The binder covered a broad surface of HypA, a hydrogenase maturation factor from a Marinimicrobia bacterium. That surface ran from an exposed strand edge, across the helix at the start of the chain, to the face of a second helix.

The target sequence was: MHELQIAQNIITIINEELEKNNRTEKVRDVVFVAGRMRAIIPETLTFSFDVQKKEHRQLSDANLTIREVDIIIQCRDCGAQHSIDEPTFHCKKCLSTNIEIKSGNELYVDCVELFDGNEEKG

The starting binder, 65 residues long, was: QKKIIIPLRKFSSKLSKGAKKMSKEELEKILNQLIEFALSSKGKNPKQIRLLYRLLDQIEELMSQ

Predicted structure:
Amino acid sequence: MHELQIAQNIITIINEELEKNNRTEKVRDVVFVAGRMRAIIPETLTFSFDVQKKEHRQLSDANLTIREVDIIIQCRDCGAQHSIDEPTFHCKKCLSTNIEIKSGNELYVDCVELFDGNEEKG
Amino acid sequence: QKKIIIPLRKFSSKLSKGAKKMSKEELEKILNQLIEFALSSKGKNPKQIRLLYRLLDQIEELMSQ
Repeated sequence: MHELQIAQNIITIINEELEKNNRTEKVRDVVFVAGRMRAIIPETLTFSFDVQKKEHRQLSDANLTIREVDIIIQCRDCGAQHSIDEPTFHCKKCLSTNIEIKSGNELYVDCVELFDGNEEKG
Repeated sequence: QKKIIIPLRKFSSKLSKGAKKMSKEELEKILNQLIEFALSSKGKNPKQIRLLYRLLDQIEELMSQ
């Protein structure tokens, strides 16, 4: 998945939600959640966001905060739970490939923080 | 001071079901933004130059699909 596409989608989601809620304030901070299975490079995502945001009035001064989520698996055969940092998906205890992924595949905008309304004209 | 926080997690399925394909027009707009960054008079450090080339490679790849 390309960070360039992700950044554009983040901006689209935020603009659509702000319009739907009739919010005209500028965005101060965007909290984005990325599971480690997504292999997103935070520097690249942030740079892409910083470039693209300049064409969007409400986002032009926004800061992107990226929260990464670890990969956690649970074995369905032996019940063991493991945190993994490598792309191998098998139980470390019994070597079964019958596993459930409990976390690490997240990809969503968690929330935005807006500037105080008295900063409208910047 | 007061913090205005708008939760957006309820829209997580829009991204997790796959990134929307970008049109050539959208890619060209971003390419123009990268060109403007590259031509700006402000000095650029090696990290910024690396990130610029990485995004240019992503644009080329996406346009070739």

The binder laid a short strand against the target's Val112 and Leu114 and spread three helices over the remaining surface. All structures and binding effects described here came from computation and are presumably reasonable estimates, but none was measured. Each candidate was made by mutating the binder that stood as the running best, and was compared with it.

The first candidate changed serine 12 to alanine, serine 13 to glutamate and alanine 19 to valine. For binding to the target, the set was predicted to be beneficial. Ala12 still rested on the target's Tyr108, and Glu13 made no lasting contact. In a binder loop, the larger Val19 met the target's Gln5 and Asn9, where alanine had met Met1. The binder's Lys20 gained backbone hydrogen bonds to the same pair, and its Ser16 bonded to the target's Leu107 backbone, although a bond to Val109 was lost. A better-seated loop may have helped, but no mutation was tested alone. All three were carried forward.

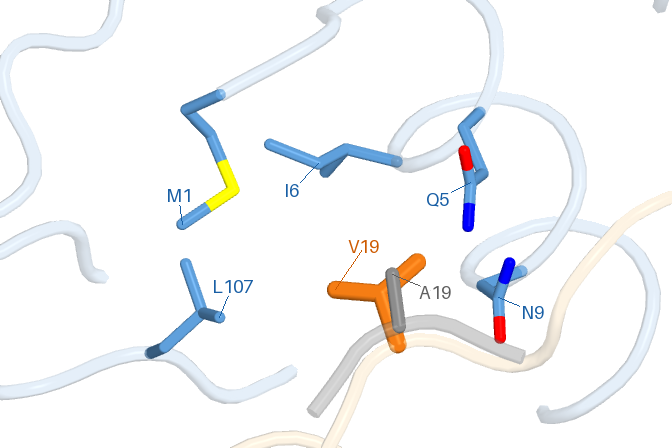
Alanine 19 to valine beside the target's Met1, Gln5 and Asn9, with the old side chain gray, the new one orange and target residues blue. The close-ups each come from a single predicted structure, whose polar contacts are dashed; the text goes by what most predictions agree on, which may be fewer bonds.

Against the running best, changing arginine 9 to lysine and leucine 51 to histidine was predicted to leave a far poorer binder. Lys9, in the first helix, kept the target's Tyr108 but lost a backbone hydrogen bond to Asp110. His51, in the third helix, retained leucine's contacts with the target's Glu43, Thr44 and Phe47 and added a hydrogen bond to Thr44. A polar ring may have suited Phe47 less than leucine did, though the two effects could not be separated. The pair was dropped.

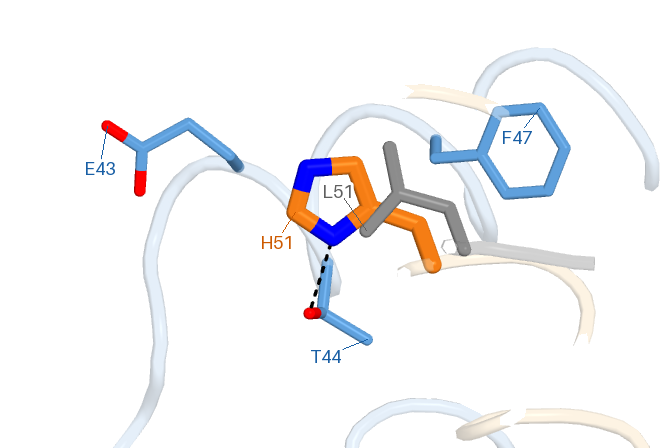
Leucine 51 to histidine beside the target's Glu43, Thr44 and Phe47.

With arginine 50 changed to lysine, the binder was expected to hold the target about as before. Arginine had reached from the third helix to form a salt bridge with the target's Glu43, whereas lysine found no regular partner. The bridge apparently contributed little, as is common for ion pairs exposed to water. The running best stood.

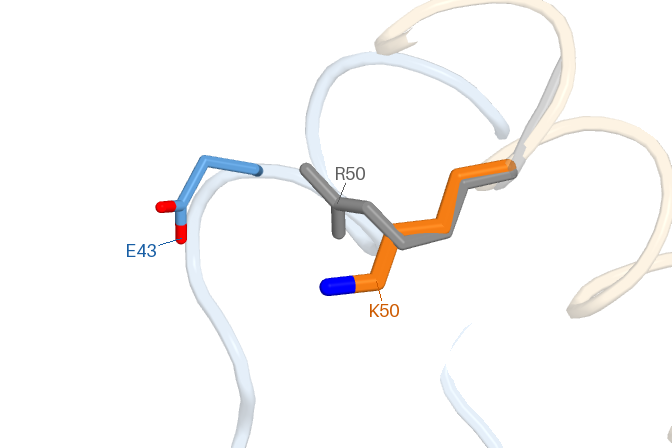
Arginine 50 to lysine near the target's Glu43.

The next candidate changed arginine 9 to glutamate and leucine 55 to tyrosine, and was predicted to bind far more weakly. It could not be placed reliably on the target, so its contacts were unknown. Glutamate may have been repelled by the target's Asp110, or tyrosine may have been too large for the third-helix site where leucine fitted among the target's Leu4, Phe47 and Ser48. Neither was kept.

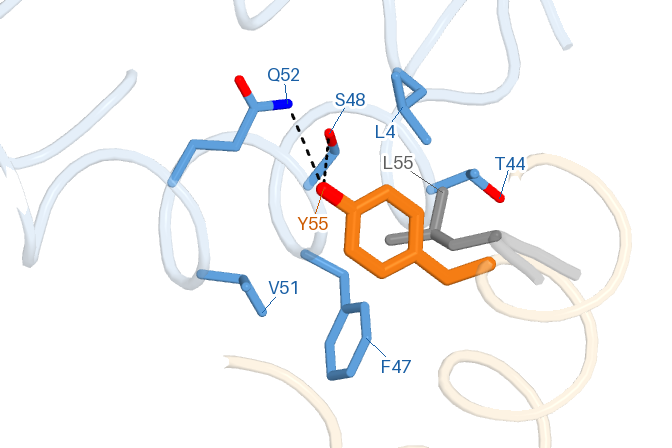
Leucine 55 to tyrosine among the target's Leu4, Phe47 and Ser48.

After serine 16 to proline and glutamine 58 to serine, predicted binding was much looser. Again no dependable arrangement emerged. Ser16 had bonded to the target's Leu107 backbone, and proline both lacks a hydrogen-bond donor and tends to disturb helices. Gln58, in the third helix, had bonded to the target's Glu3 side chain and the backbone of Glu3 and Leu4, a network probably beyond serine's reach. Both mutations were discarded.

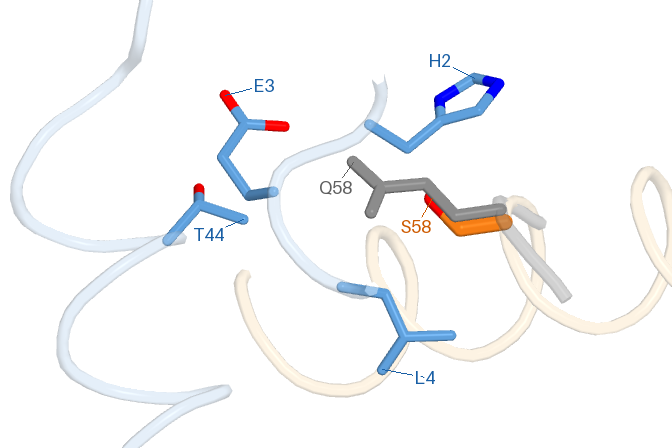
Glutamine 58 to serine beside the target's His2, Glu3 and Leu4.

Changing isoleucine 30 to leucine was harmful to modelled binding. Both side chains reached from the second helix to the target's Leu4 and Gln52, but the binder lost contacts elsewhere, with the target's Gln5, Asn9 and Val51. Leucine's different branching may have nudged its neighbours out of position. Isoleucine was retained.

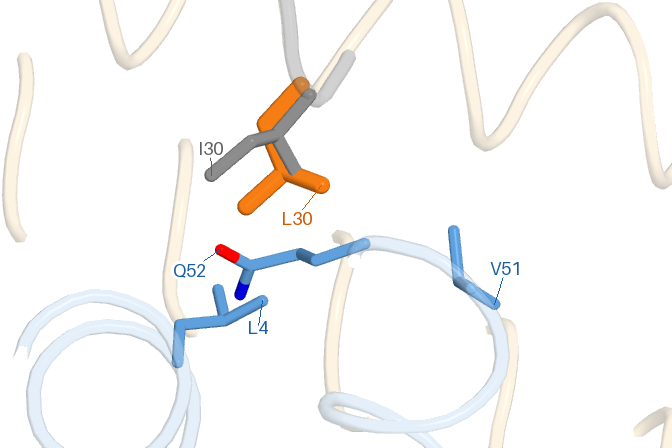
Isoleucine 30 to leucine near the target's Leu4, Val51 and Gln52.

Changing glutamine 58 to leucine, isoleucine 59 to glutamate and leucine 62 to histidine was predicted to give a far poorer binder. No trustworthy complex was obtained. These third-helix positions had covered the target's His2 through Gln5. Leucine could not supply glutamine's side-chain hydrogen bonds, and glutamate replaced a hydrophobic partner of the target's Leu4 with a charge. Any of the three might have been responsible, and all were dropped.

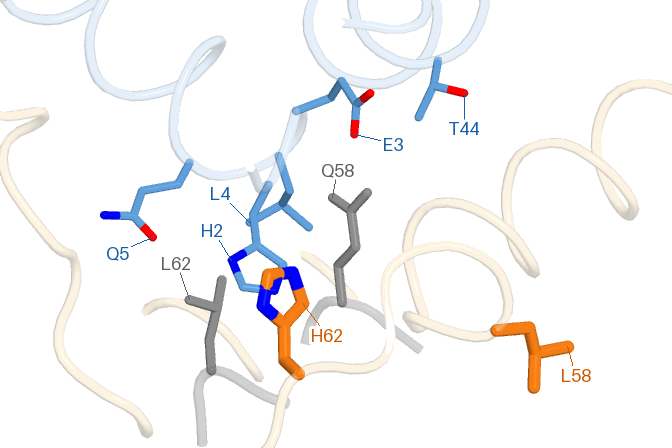
Glutamine 58 to leucine and leucine 62 to histidine, overlaid on the earlier design's pose beside the target's His2, Glu3, Leu4 and Gln5.

Once leucine 52 became glutamine, the binder was expected to bind more loosely. Leucine had only grazed the target's Phe47 from the third helix, while glutamine lay against it. Other contacts shifted both ways and offered no clear explanation. Perhaps leucine helped hold the binder's own helices together. It stayed in place.

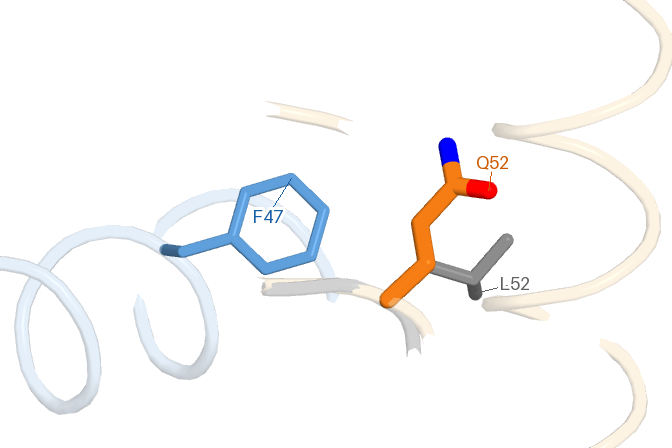
Leucine 52 to glutamine beside the target's Phe47.

A candidate with lysine 21 to arginine and glutamate 61 to aspartate was computed to bind about the same as the running best. Loop position 21 only brushed the target's Gln5 in either form, and Asp61 preserved the third helix's hydrogen bond to the target's His2. Charges and contacts were conserved, and the pair was not adopted.

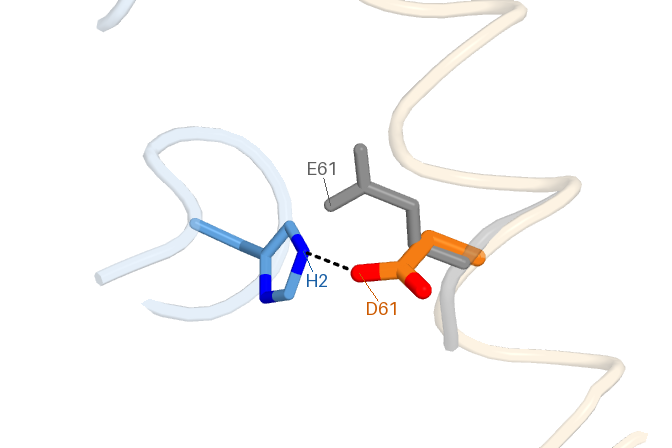
Glutamate 61 to aspartate beside the target's His2.

After lysine 3 to arginine, lysine 14 to proline and leucine 51 to histidine, the model indicated much looser binding. Arg3 gained a salt bridge to the target's Glu113, and His51 again bonded to Thr44. Pro14 lost a slight contact with the target's Glu16, and the surrounding first helix lost its contacts with Glu17, Leu107 and Tyr108, suggesting distortion by proline. Histidine 51 had now appeared in two poor candidates, though never alone. The running best was unchanged.

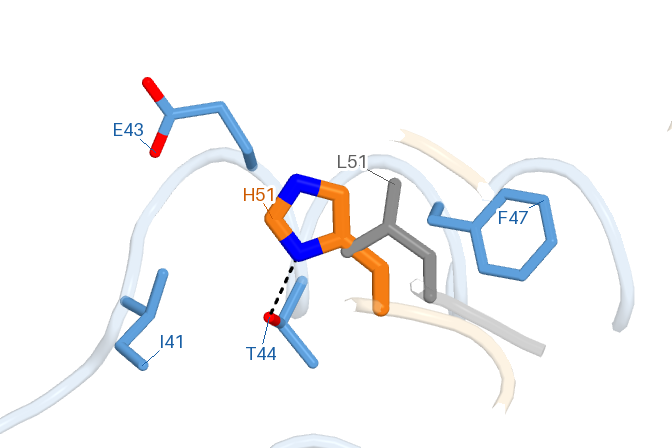
Leucine 51 to histidine among the target's Ile41, Glu43, Thr44 and Phe47.

Changing lysine 20 to arginine and isoleucine 30 to alanine was predicted to be beneficial. Arg20 kept the loop's backbone bond to the target's Asn9 and added a hydrogen bond to Gln8. The binder's Glu26 also bonded to Gln8, and its Met22 took over the backbone bond to Gln5. Ala30 gave up the target's Gln52 and scarcely reached Leu4. A richer polar network may have helped, as may reduced crowding at position 30. Both mutations entered the running best.

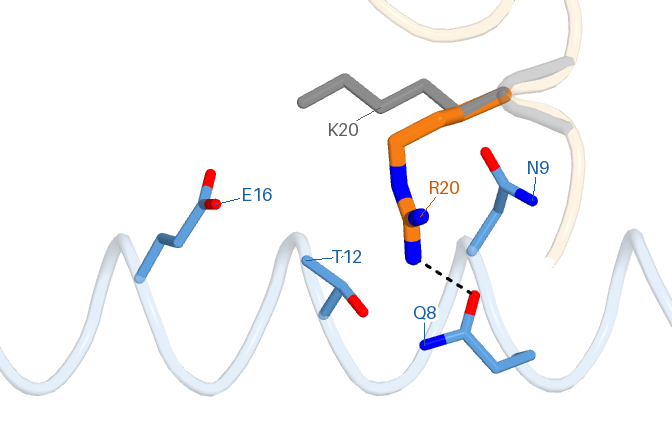
Lysine 20 to arginine near the target's Gln8, Asn9, Thr12 and Glu16.

Changing lysine 14 to asparagine, arginine 20 to leucine and arginine 54 to tryptophan was predicted to leave a far poorer binder. Its position on the target was uncertain. The replaced residues had supplied, respectively, a salt bridge to the target's Glu16 and hydrogen bonds to Gln8 and Thr44. Losing these polar partners, or fitting a bulky tryptophan into the third helix, could have been costly. The set was rejected.

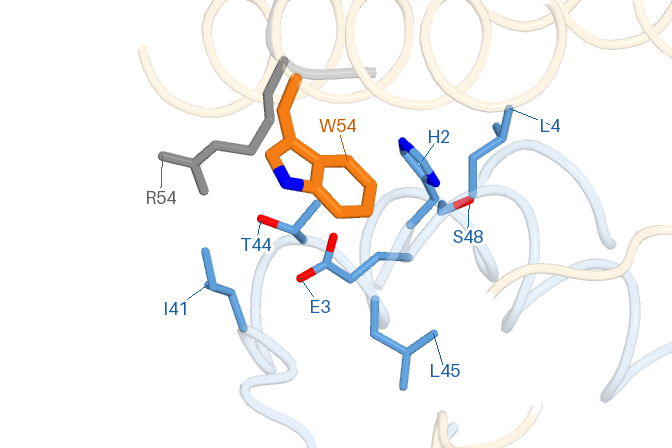
Arginine 54 to tryptophan, overlaid on the earlier design's pose near the target's Glu3, Ile41 and Thr44.

With arginine 20 to leucine alone, the binder was expected to bind far more loosely. Leucine lay against the target's Asn9 and made backbone bonds to Gln5 and Asn9, but lost the bond to Gln8. Other binder residues lost contacts with the target's Leu4, Gln5 and Leu107. Since lysine had also served here, this polar surface seemed to prefer a long, positively charged side chain. This mutation alone could have accounted for the previous result, and arginine remained.

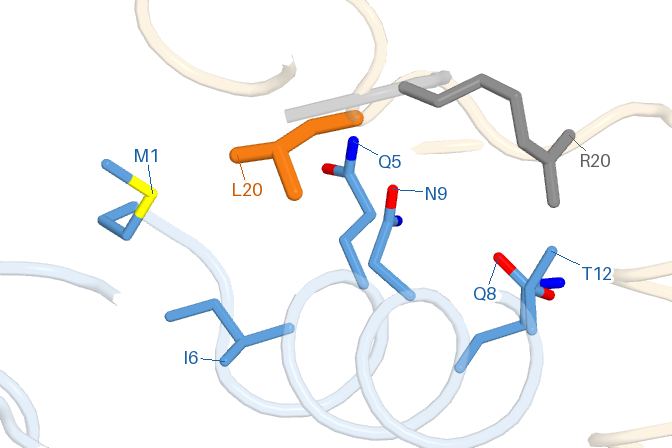
Arginine 20 to leucine beside the target's Gln5, Gln8 and Asn9.

The candidate with only arginine 9 to lysine was computed to bind much like the running best. Lysine lost a salt bridge to the target's Asp110 but kept the backbone bond to it and the contact with Tyr108. Although the background had changed, this pointed toward histidine 51 as the likelier cause of their earlier joint loss. Lysine was not carried forward.

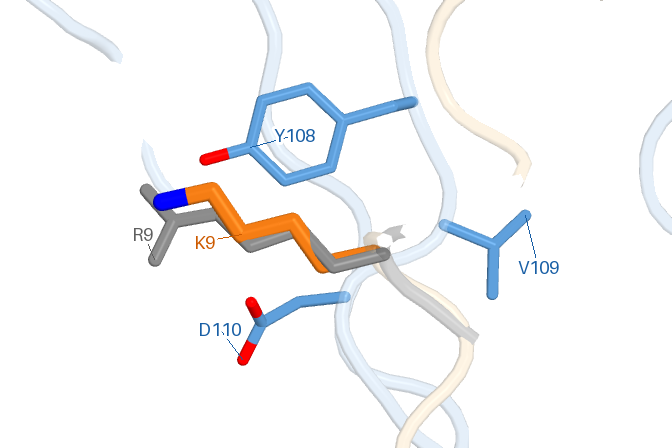
Arginine 9 to lysine beside the target's Tyr108, Val109 and Asp110.

After phenylalanine 11 to serine, the binder was predicted to bind more tightly. Phenylalanine had leaned from the first helix onto the target's charged Glu17, while serine merely grazed Ile13. The binder's Leu8 gained contacts with the target's Ile14 and Val112, although its Ser16 lost the bond to Leu107. Removing the ring may have let Leu8 settle deeper among hydrophobic neighbours. This candidate became the running best.

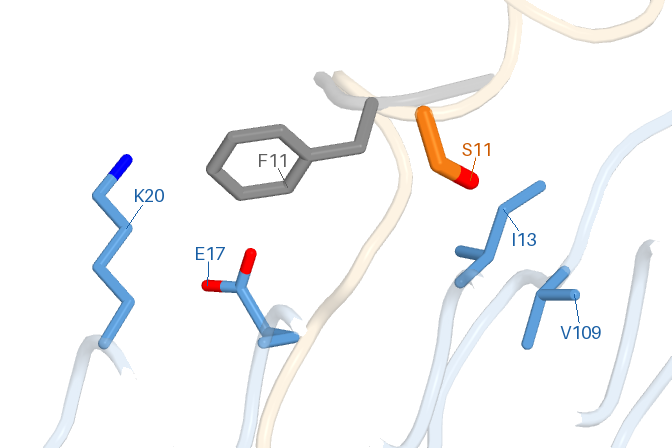
Phenylalanine 11 to serine near the target's Ile13 and Glu17.

Changing leucine 55 to tryptophan was very harmful to predicted binding. Tryptophan still touched the target's Leu4 and Phe47 but exchanged Ser48 for Val51, and the binder's Gln33 and Leu34 lost contacts with the target's Gln52 and Val51, respectively. The ring probably crowded the second helix away, consistent with the earlier poor candidate bearing tyrosine here. Leucine was kept.

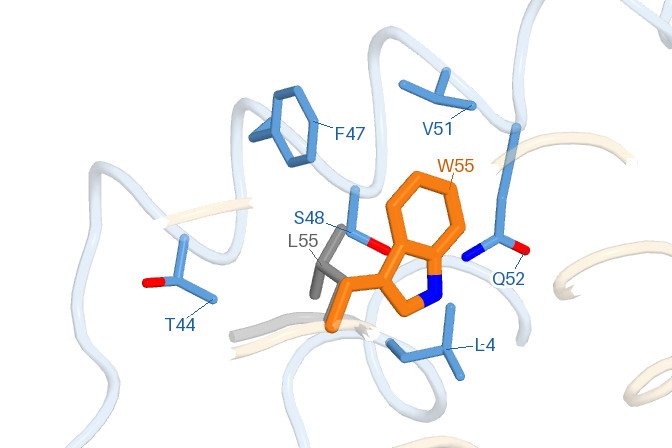
Leucine 55 to tryptophan among the target's Leu4, Phe47, Ser48 and Val51.

The best design overall thus carried Ser11, Ala12, Glu13, Val19, Arg20 and Ala30. Its interface was modelled with confidence, and it was predicted to bind far better than the starting binder.

Its sequence was: QKKIIIPLRKSAEKLSKGVRKMSKEELEKALNQLIEFALSSKGKNPKQIRLLYRLLDQIEELMSQ

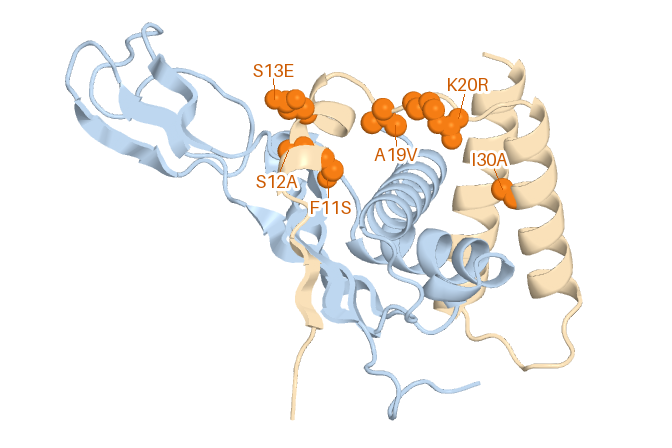
The final complex, with the target pale blue, the binder pale orange and side chains that differ from the start shown as orange spheres.

Taken together, the predictions favored a binder anchored at both ends of this surface. At one end, the binder's Ile4 and Ile6 paired with the target's strand, and Leu8 and Leu15 supplied hydrophobic packing nearby, although none of these was varied. At the other, the predictions favored leucine at binder positions 51 and 55 against the target's Phe47, and leucine at 52 beside them. Binder Gln58, changed only alongside other residues, appeared suited to bonding with the target's Glu3 and Leu4, with hydrophobic Ile59 and Leu62 close by. Between the ends, the target's Gln8 and Asn9 favored a long, basic residue at binder position 20. A small residue was preferred at 11 and was accommodated at 30, while the salt bridges from positions 9 and 50 seemed dispensable. The predictions argued against large rings at 55 and leucine at 20 or 30, and, less directly, against histidine at 51 and proline in the binder's first helix.